# Shaping an antibody against Csm2

The target is Csm2, a protein of the type III-A CRISPR system, here from Thermotogota. Its site spans a helical stretch near the N-terminus, another near the C-terminus, and the tail that follows.

Target sequence: MNLSSMDFEDIEKRAQDIVEKLSGGKGDGQGYSSFVRNLYDIVRKINYTGNASIVKAKILLLYHISRKMDKKGKEEKKTLEELRKVLIGACNEMIEAGDEKKEEIFNKLKIFLQALIAGMKYKEVMNTMSRGR

The starting antibody Fv: VH: QVQLVQSGAEVKKPGASVKVSCKASGYFITFGEINWVRQAPGQGLEWIGWIDPYDGETKYNEKFKGRVTMTRDTSISTAYMELSRLRSDDTAVYYCATLVYINFEFGFYWGQGTLVTVSS VL: DIQMTQSPSSLSASVGDRVTITCKASQNIGSGVAWFQQKPGKAPKALIYSANKLQSGVPSRFSGSGSGTDFTLTISSLQPEDFATYYCQQFYKDPRTFGQGTKLEIK

Computed backbone of the complex, before any changes:
């Protein structure tokens, strides 16, 4: 299911599912906080009314996700592939959409990444305070 | 603005139950565990348990074994704590609390508290 | 269960004083401690998390230190609004126990 068809509760749940998979449940995210913050910084700078800006962001997102996969285990790579499909799927939908729909998808994409950031940072703080992994 | 707003004060008789609500606003309730803590008059803070609003998983302090139930309704951003078979020594202020990351800053946020008085 | 023992139970101090409150865990808890301030009739407010990290909006005169079993909250120059009860809480292991509290009073 792509972001354009999800309500905000579905977006939150999708984000939390990814957080849980990357953090191994109750453990820390193994440095994923700065990673998801970097992805958000790429997305928030998109001029969604211009397809060139969306394509540039798509390339940067692909680059950063591919680098993060390097030396990761099979389950983490699978989860990072899921994240890639969500982000790139949203970018592709924005490219094909009219202006009002572009804005709607862009706002949902930002909310999705904000939810990832919040979840990953929570795991990081709880790991420094609790038994960790 | 992250806020936790709790239901109003309750007066109960021994043997009754009480259900306290905690409504979250300003963030997505599923991003952090909701902790429940109580404070008897003139006493310190006592941890009751937590609920993970994402999947409903709970952990309870064994002291409350069999008497406490924590639930949530994510569609209205609300967590609940129910304490049954009340005794006079359950008289306390009951707090909900969470840790959240919002606007790129951490905060521990506490509800305003709910006074539960248990008396004959 | 992990016991958190605060010292002292109460103290009197003057505005401008340096104040130190300690919290000792019954076992190694790494950095798994937070510090809270509570004024009468009010909910607690967080000061410090992860033993030494200052919560946003908390004045810099507050600081935390320690790891393992011994933790300290320090107020470098006491202000009138700092007279309150202070609690530590461990998050390392459930149940997430609190210290018994330290009441800080004006001298």
């Amino acid at each position: 299911m792509n972001l354009s068809s999800m309500d905000f509760e579905d977006i939150e749940k999708r984000a939390q599912d990814i957080v849980e998979k990357l953090s191994g449940g109750k453990g820390d995210g193994q440095g994923y906080s700065s990673f998801v913050r970097n992805l958000y910084d790429i997305v928030r700078k998109i001029n969604y009314t211009g397809n060139a800006s969306i394509v540039k962001a798509k390339i940067l997102l692909l680059y950063h996700i591919s680098r993060k996969m390097d030396k990761k285990g099979k389950e983490e790579k699978k989860t990072l592939e899921e994240l890639r499909k969500v982000l790139i799927g949203a970018c592709n939908e924005m490219i094909e959409a009219g202006d009002e729909k572009k804005e709607e998808i862009f706002n949902k994409l930002k909310i999705f990444l904000q939810a990832l950031i919040a979840g990953m940072k929570y795991k990081e703080v709880m790991n420094t305070m609790s038994r960790g992994r | 603005q992250v806020q936790l707003v709790q239901s109003g004060a309750e007066v109960k008789k021994p043997g009754a139950s009480v259900k306290v609500s905690c409504k979250a606003s300003g963030y997505f309730i599923t991003f952090g565990e909701i902790n429940w803590v109580r404070q008897a008059p003139g006493q310190g803070l006592e941890w009751i348990g937590w609920i993970d609003p994402y999947d409903g998983e709970t952990k309870y302090n064994e002291k409350f074994k069999g008497r406490v139930t924590m639930t949530r309704d994510t569609s209205i951003s609300t967590a609940y704590m129910e304490l049954s078979r009340l005794r006079s020594d359950d008289t306390a202020v009951y707090y909900c609390a969470t840790l959240v990351y919002i606007n790129f800053e951490f905060g521990f946020y506490w509800g305003q508290g709910t006074l539960v008085t248990v008396s004959s | 269960d992990i016991q958190m023992t605060q010292s002292p139970s109460s103290l009197s101090a003057s505005v401008g004083d340096r104040v130190t409150i300690t919290c000792k865990a019954s076992q190694n808890i790494g950095s798994g401690v937070a510090w809270f301030q509570q004024k009468p009739g009010k909910a607690p407010k967080a000061l410090i998390y992860s033993a030494n990290k200052l919560q946003s909006g908390v004045p810099s005169r507050f600081s935390g230190s320690g790891s393992g079993t011994d933790f300290t909250l320090t107020i470098s120059s006491l202000q009138p609004e700092d007279f309150a009860t202070y609690y530590c809480q461990q998050f390392y292991k459930d149940p997430r126990t609190f210290g018994q509290g330290t009441k800080l009073e004006i001298k």

All structures and outcomes here are computed predictions, not measurements. Binder residues are marked VH or VL and numbered sequentially along each chain; unmarked residues belong to Csm2. Each variant is built on, and compared with, the incumbent, the best design so far.

## CDR-H1 and the light-chain edge

Does combining VH G32Y, VH F104R and VL F91I reduce affinity for Csm2?

Result: Yes, predicted affinity decreases. In the incumbent, VH G32 grazes Y122, VH F104 rests on Y40 and VL F91 lies against M129. The variant cannot be placed reliably, so its contacts are unknown and no single swap can be blamed.

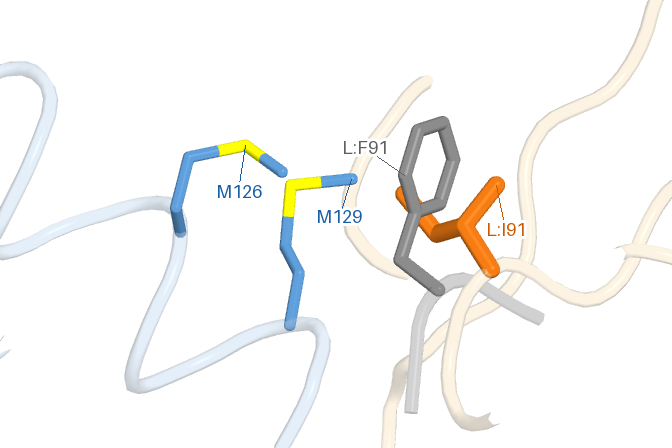
VL F91I beside M126 and M129, with the old side chain gray, the new one orange and target residues blue. Each close-up shows one of several predicted models, with close polar atoms joined by dashes; the text counts only contacts that most of the models share.

Would VH F31V, VH Y54H and VL R96D together hurt the binder's grip?

Result: Yes, they are expected to weaken it. VH F31 covers E12, A115 and A118, VH Y54 leans on Q16 and hydrogen-bonds to D17, and VL R96 just brushes M126. The variant's position is uncertain, but shorter side chains may fall short of these partners.

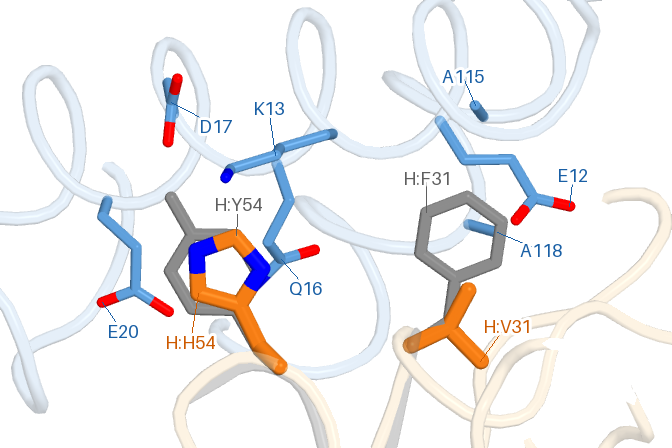
VH F31V and VH Y54H, laid onto the incumbent's pose, with E12, Q16, D17, A115 and A118.

What is the effect of VL K93D on binding?

Result: Positive, by prediction. VL K93 has no lasting target contact, whereas the aspartate forms a salt bridge with R131. Replacing a positive charge with a negative one beside an arginine probably explains the gain. VH F104 also reaches I117, and VH D52 loses its close approach to the like-charged E20. This variant becomes the incumbent.

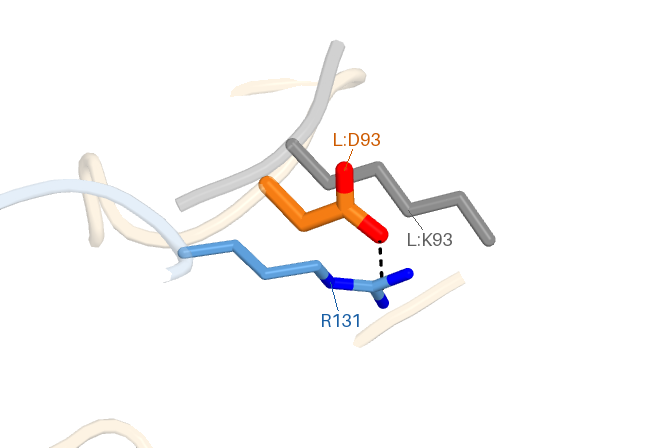
VL K93D with the target's R131.

## The face of the C-terminal helix

Should I prioritize a variant with VH F31H, VH F106L and VL F91L?

Result: No, modelled binding falls. Histidine at VH 31 hydrogen-bonds to E12 and keeps A115 but loses A118. Leucine at VH 106 holds V125 but lets go of K121, while VL L91 still meets M129. Reduced nonpolar coverage of the helix is a plausible cause.

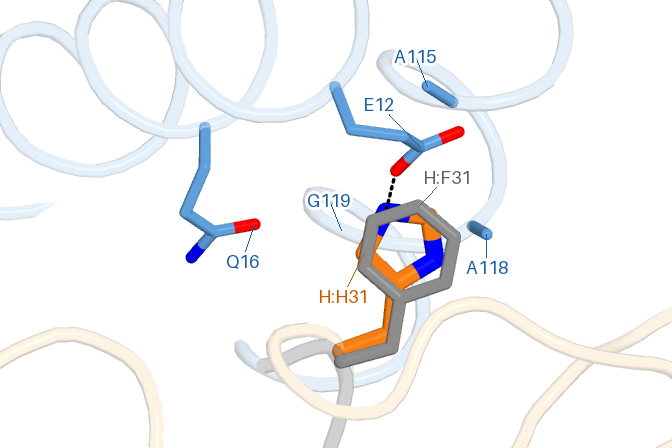
VH F31H with E12, Q16, A115, A118 and G119.

Is binding impaired by VH F106W?

Result: Yes, severely, in the prediction. The phenylalanine lies against K121 and V125, and with tryptophan no dependable complex emerges. Since this swap comes alone, the larger ring system appears to fit poorly here.

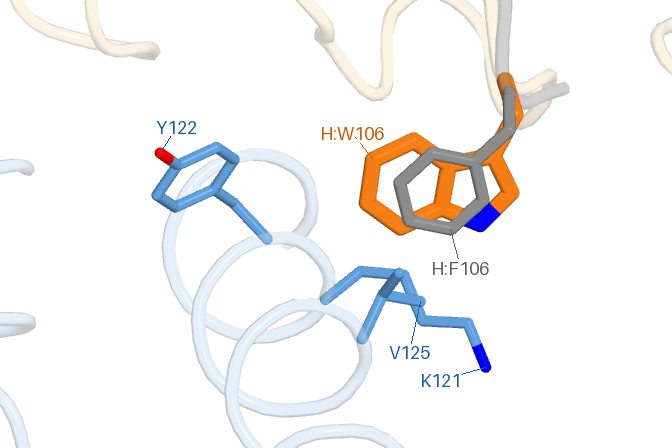
VH F106W with K121, Y122 and V125.

Does combining VH G32W, VH Y101D and VL D93Q reduce affinity?

Result: No, computed affinity is about steady. VH W32 reaches A118 and Y122, where glycine offered almost nothing. VH 101 keeps K121 and trades I117 for A118, while VL Q93 gives up the salt bridge to R131. Gains and losses may cancel, and the incumbent stays.

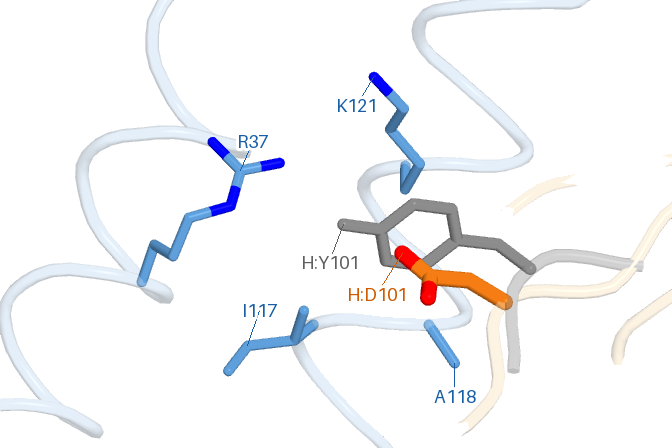
VH Y101D with R37, I117, A118 and K121.

Would VH F31L, VH F106W and VL F91L together hurt the grip?

Result: Yes, they are predicted to weaken it greatly. These swaps replace the rings lying on E12, A115 and A118, on K121 and V125, and on M129, respectively. No trustworthy arrangement is found. VH F106W does comparable damage alone, so this says little about either leucine.

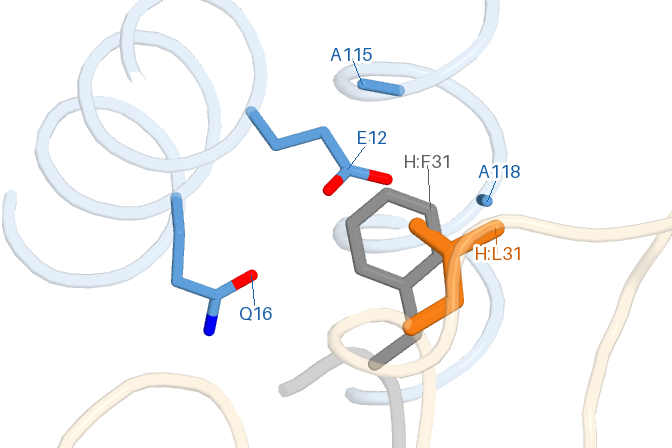
VH F31L with E12, Q16, A115 and A118.

## Around Y122 and the tail

How does VH E33P affect binding?

Result: Neutral, as modelled. Proline sits against Y122, as the glutamate does. VH D52 and VH D55 gain salt bridges to R133, yet these bring no clear benefit, and the contacts do not show why. The swap is not kept at this point.

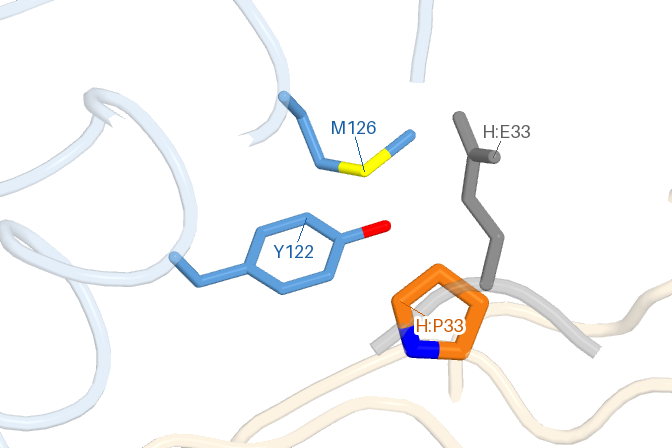
VH E33P with Y122 and M126.

Is a variant with VH F28Y, VH G32W and VH F106W one to prioritize?

Result: No, expected binding drops sharply. In the incumbent, VH F28 touches E12, VH G32 skims Y122 and VH F106 covers K121 and V125. The variant has no reliable placement. VH F106W is again the likeliest cause, obscuring whatever the other swaps do.

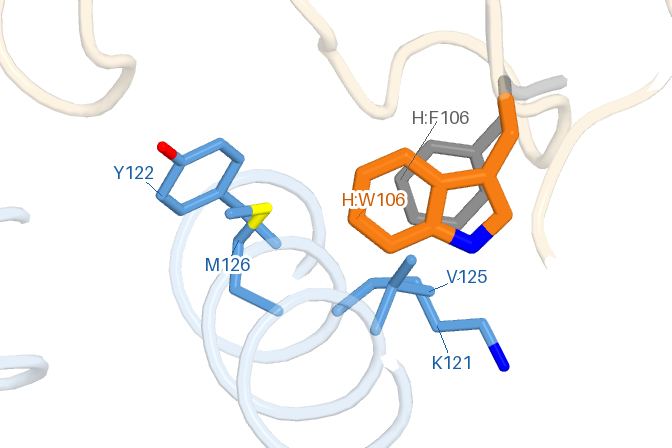
VH F106W, laid onto the incumbent's pose, with K121, Y122, V125 and M126.

Is binding impaired by VH V100A, VH E105G and VH F108Y together?

Result: Not at all; predicted binding is enhanced. None of these CDR-H3 positions holds a steady target contact before or after. Elsewhere, VH L99 gains Y122 and VH Y54 settles against D17, though VH D52 again approaches E20. A change in loop shape is possible, but the contacts leave the cause open. All three swaps join the incumbent.

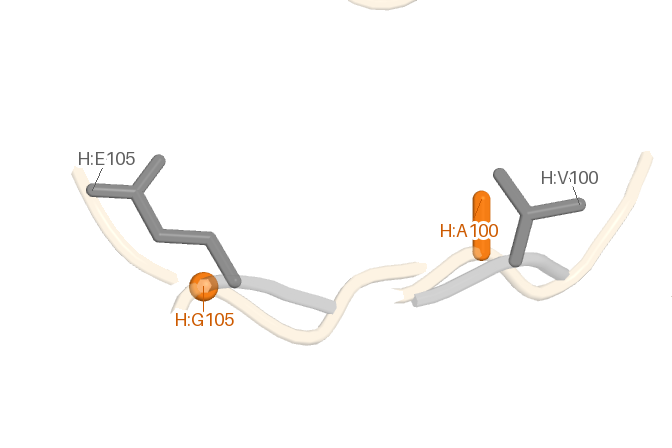
VH V100A and VH E105G, with no target residue close enough to be drawn.

Does combining VH E33P, VL I29V and VL F91L reduce affinity?

Result: No, modelled affinity increases. VH 33 exchanges its hydrogen bonds to Y122 for contact with Y122 and R133. VL L91 keeps M129 and adds a backbone hydrogen bond to S130, while VL 29 remains at the fringe of M129. VH W50 and VH D52 close in on R133, the aspartate forming a salt bridge and leaving E20.

A better grip on the tail may explain the gain, but VH E33P alone was neutral in the earlier background, so no one swap earns the credit. All three are carried forward.

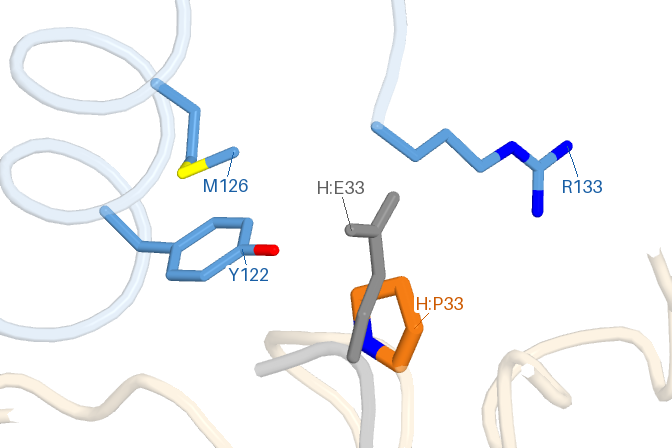
VH E33P with Y122, M126 and R133.

## From A118 to M129

Would VH Y101F, VH F106S and VL Y49W together hurt the grip?

Result: Yes, the prediction is far weaker binding. VH 101 shifts from I117, A118 and K121 to K121, Y122 and V125, and VL 49 stays on V125. VH F106, by now lying across Y122, V125 and M129, becomes a serine with no stable contact. Uncovering that nonpolar patch is the likely cost, though the swaps are not separated.

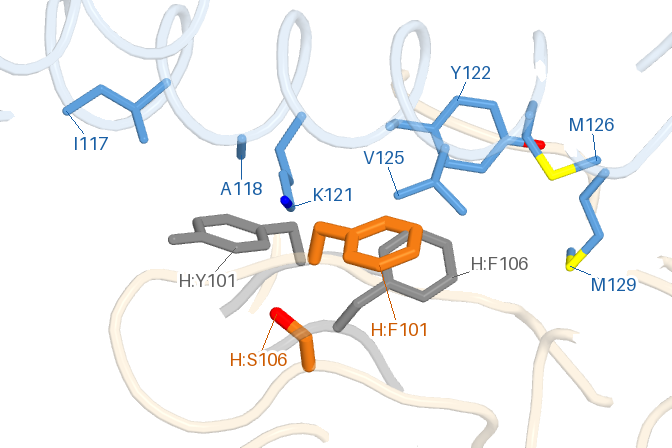
VH Y101F and VH F106S with I117, A118, K121, Y122, V125, M126 and M129.

What is the effect of VH F31M?

Result: Positive, as computed. The phenylalanine touches Q16, A115, A118 and G119; methionine keeps A118 and reaches Y122. VH T30 gains Q16, VH Y101 gains Y122, and VH S75 makes a backbone hydrogen bond to E9. A flexible, unbranched side chain may let the loop settle better. This is the new incumbent.

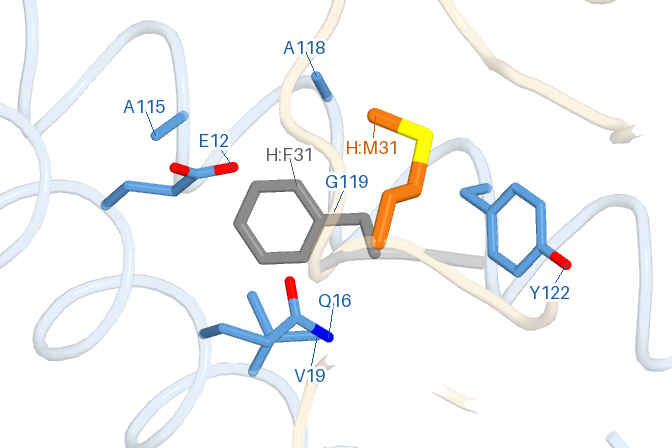
VH F31M with E12, Q16, A115, A118, G119 and Y122.

Should I prioritize VH F106W in this background?

Result: No, predicted binding falls steeply. Phenylalanine spans Y122, V125, M126 and M129. Tryptophan keeps Y122 and V125 and gains K121, but loses both methionines, and VH Y101 loses Y122. The bigger ring seems unable to occupy the same seat.

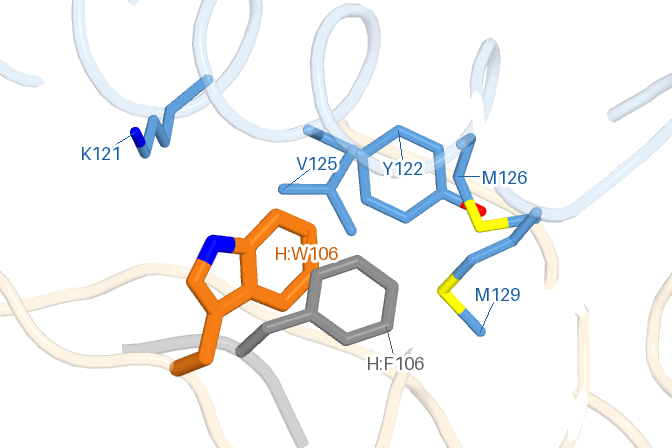
VH F106W with K121, Y122, V125, M126 and M129.

Is binding impaired by VH M31L?

Result: Yes, in the model. Leucine touches A118 and Y122 just as methionine does, so its own contacts do not explain the decline. VH F28 gains Q114 and VH Y101 trades Y122 for A118, while VH F106 loses M129. Leucine's branch may shift the binder slightly. The incumbent keeps methionine.

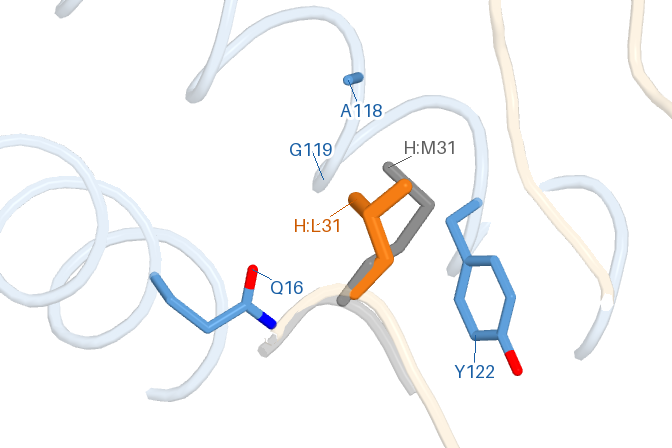
VH M31L with Q16, A118, G119 and Y122.

## What Csm2 wants from a binder

The best design carries VH F31M, E33P, V100A, E105G and F108Y, with VL I29V, F91L and K93D. It is predicted to bind far better than the starting Fv, through a confidently modelled interface.

Final sequence: VH: QVQLVQSGAEVKKPGASVKVSCKASGYFITMGPINWVRQAPGQGLEWIGWIDPYDGETKYNEKFKGRVTMTRDTSISTAYMELSRLRSDDTAVYYCATLAYINFGFGYYWGQGTLVTVSS VL: DIQMTQSPSSLSASVGDRVTITCKASQNVGSGVAWFQQKPGKAPKALIYSANKLQSGVPSRFSGSGSGTDFTLTISSLQPEDFATYYCQQLYDDPRTFGQGTKLEIK

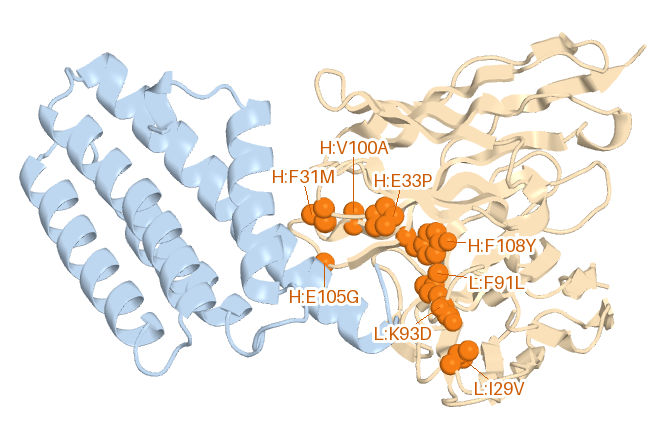
The whole final complex, with Csm2 pale blue, the binder pale orange and side chains that differ from the start as orange spheres.

The predictions favor nonpolar side chains of the right shape along the C-terminal helix. Phenylalanine at VH 106 covers Y122, V125, M126 and M129. At VH 31, beside A118 and Y122, methionine outperforms both phenylalanine and leucine. VH Y101, VL Y49 and VL L91 fill out this face.

At the tail, they favor acidic partners for the arginines: VL D93 for R131, and VH D52, D55 and E57 for R133, with VH P33 and W50 alongside. Only the VL 93 aspartate is tested alone, and new salt bridges do not always improve predicted binding. On the N-terminal helix, the final model uses hydrogen bonds from VH Y54 to D17, the CDR-H1 backbone to E12, and VH T74 and S75 to E9.

Above all, the predictions argue against tryptophan at VH 106. Leucine and serine there also appear only in weaker variants, though always with other swaps.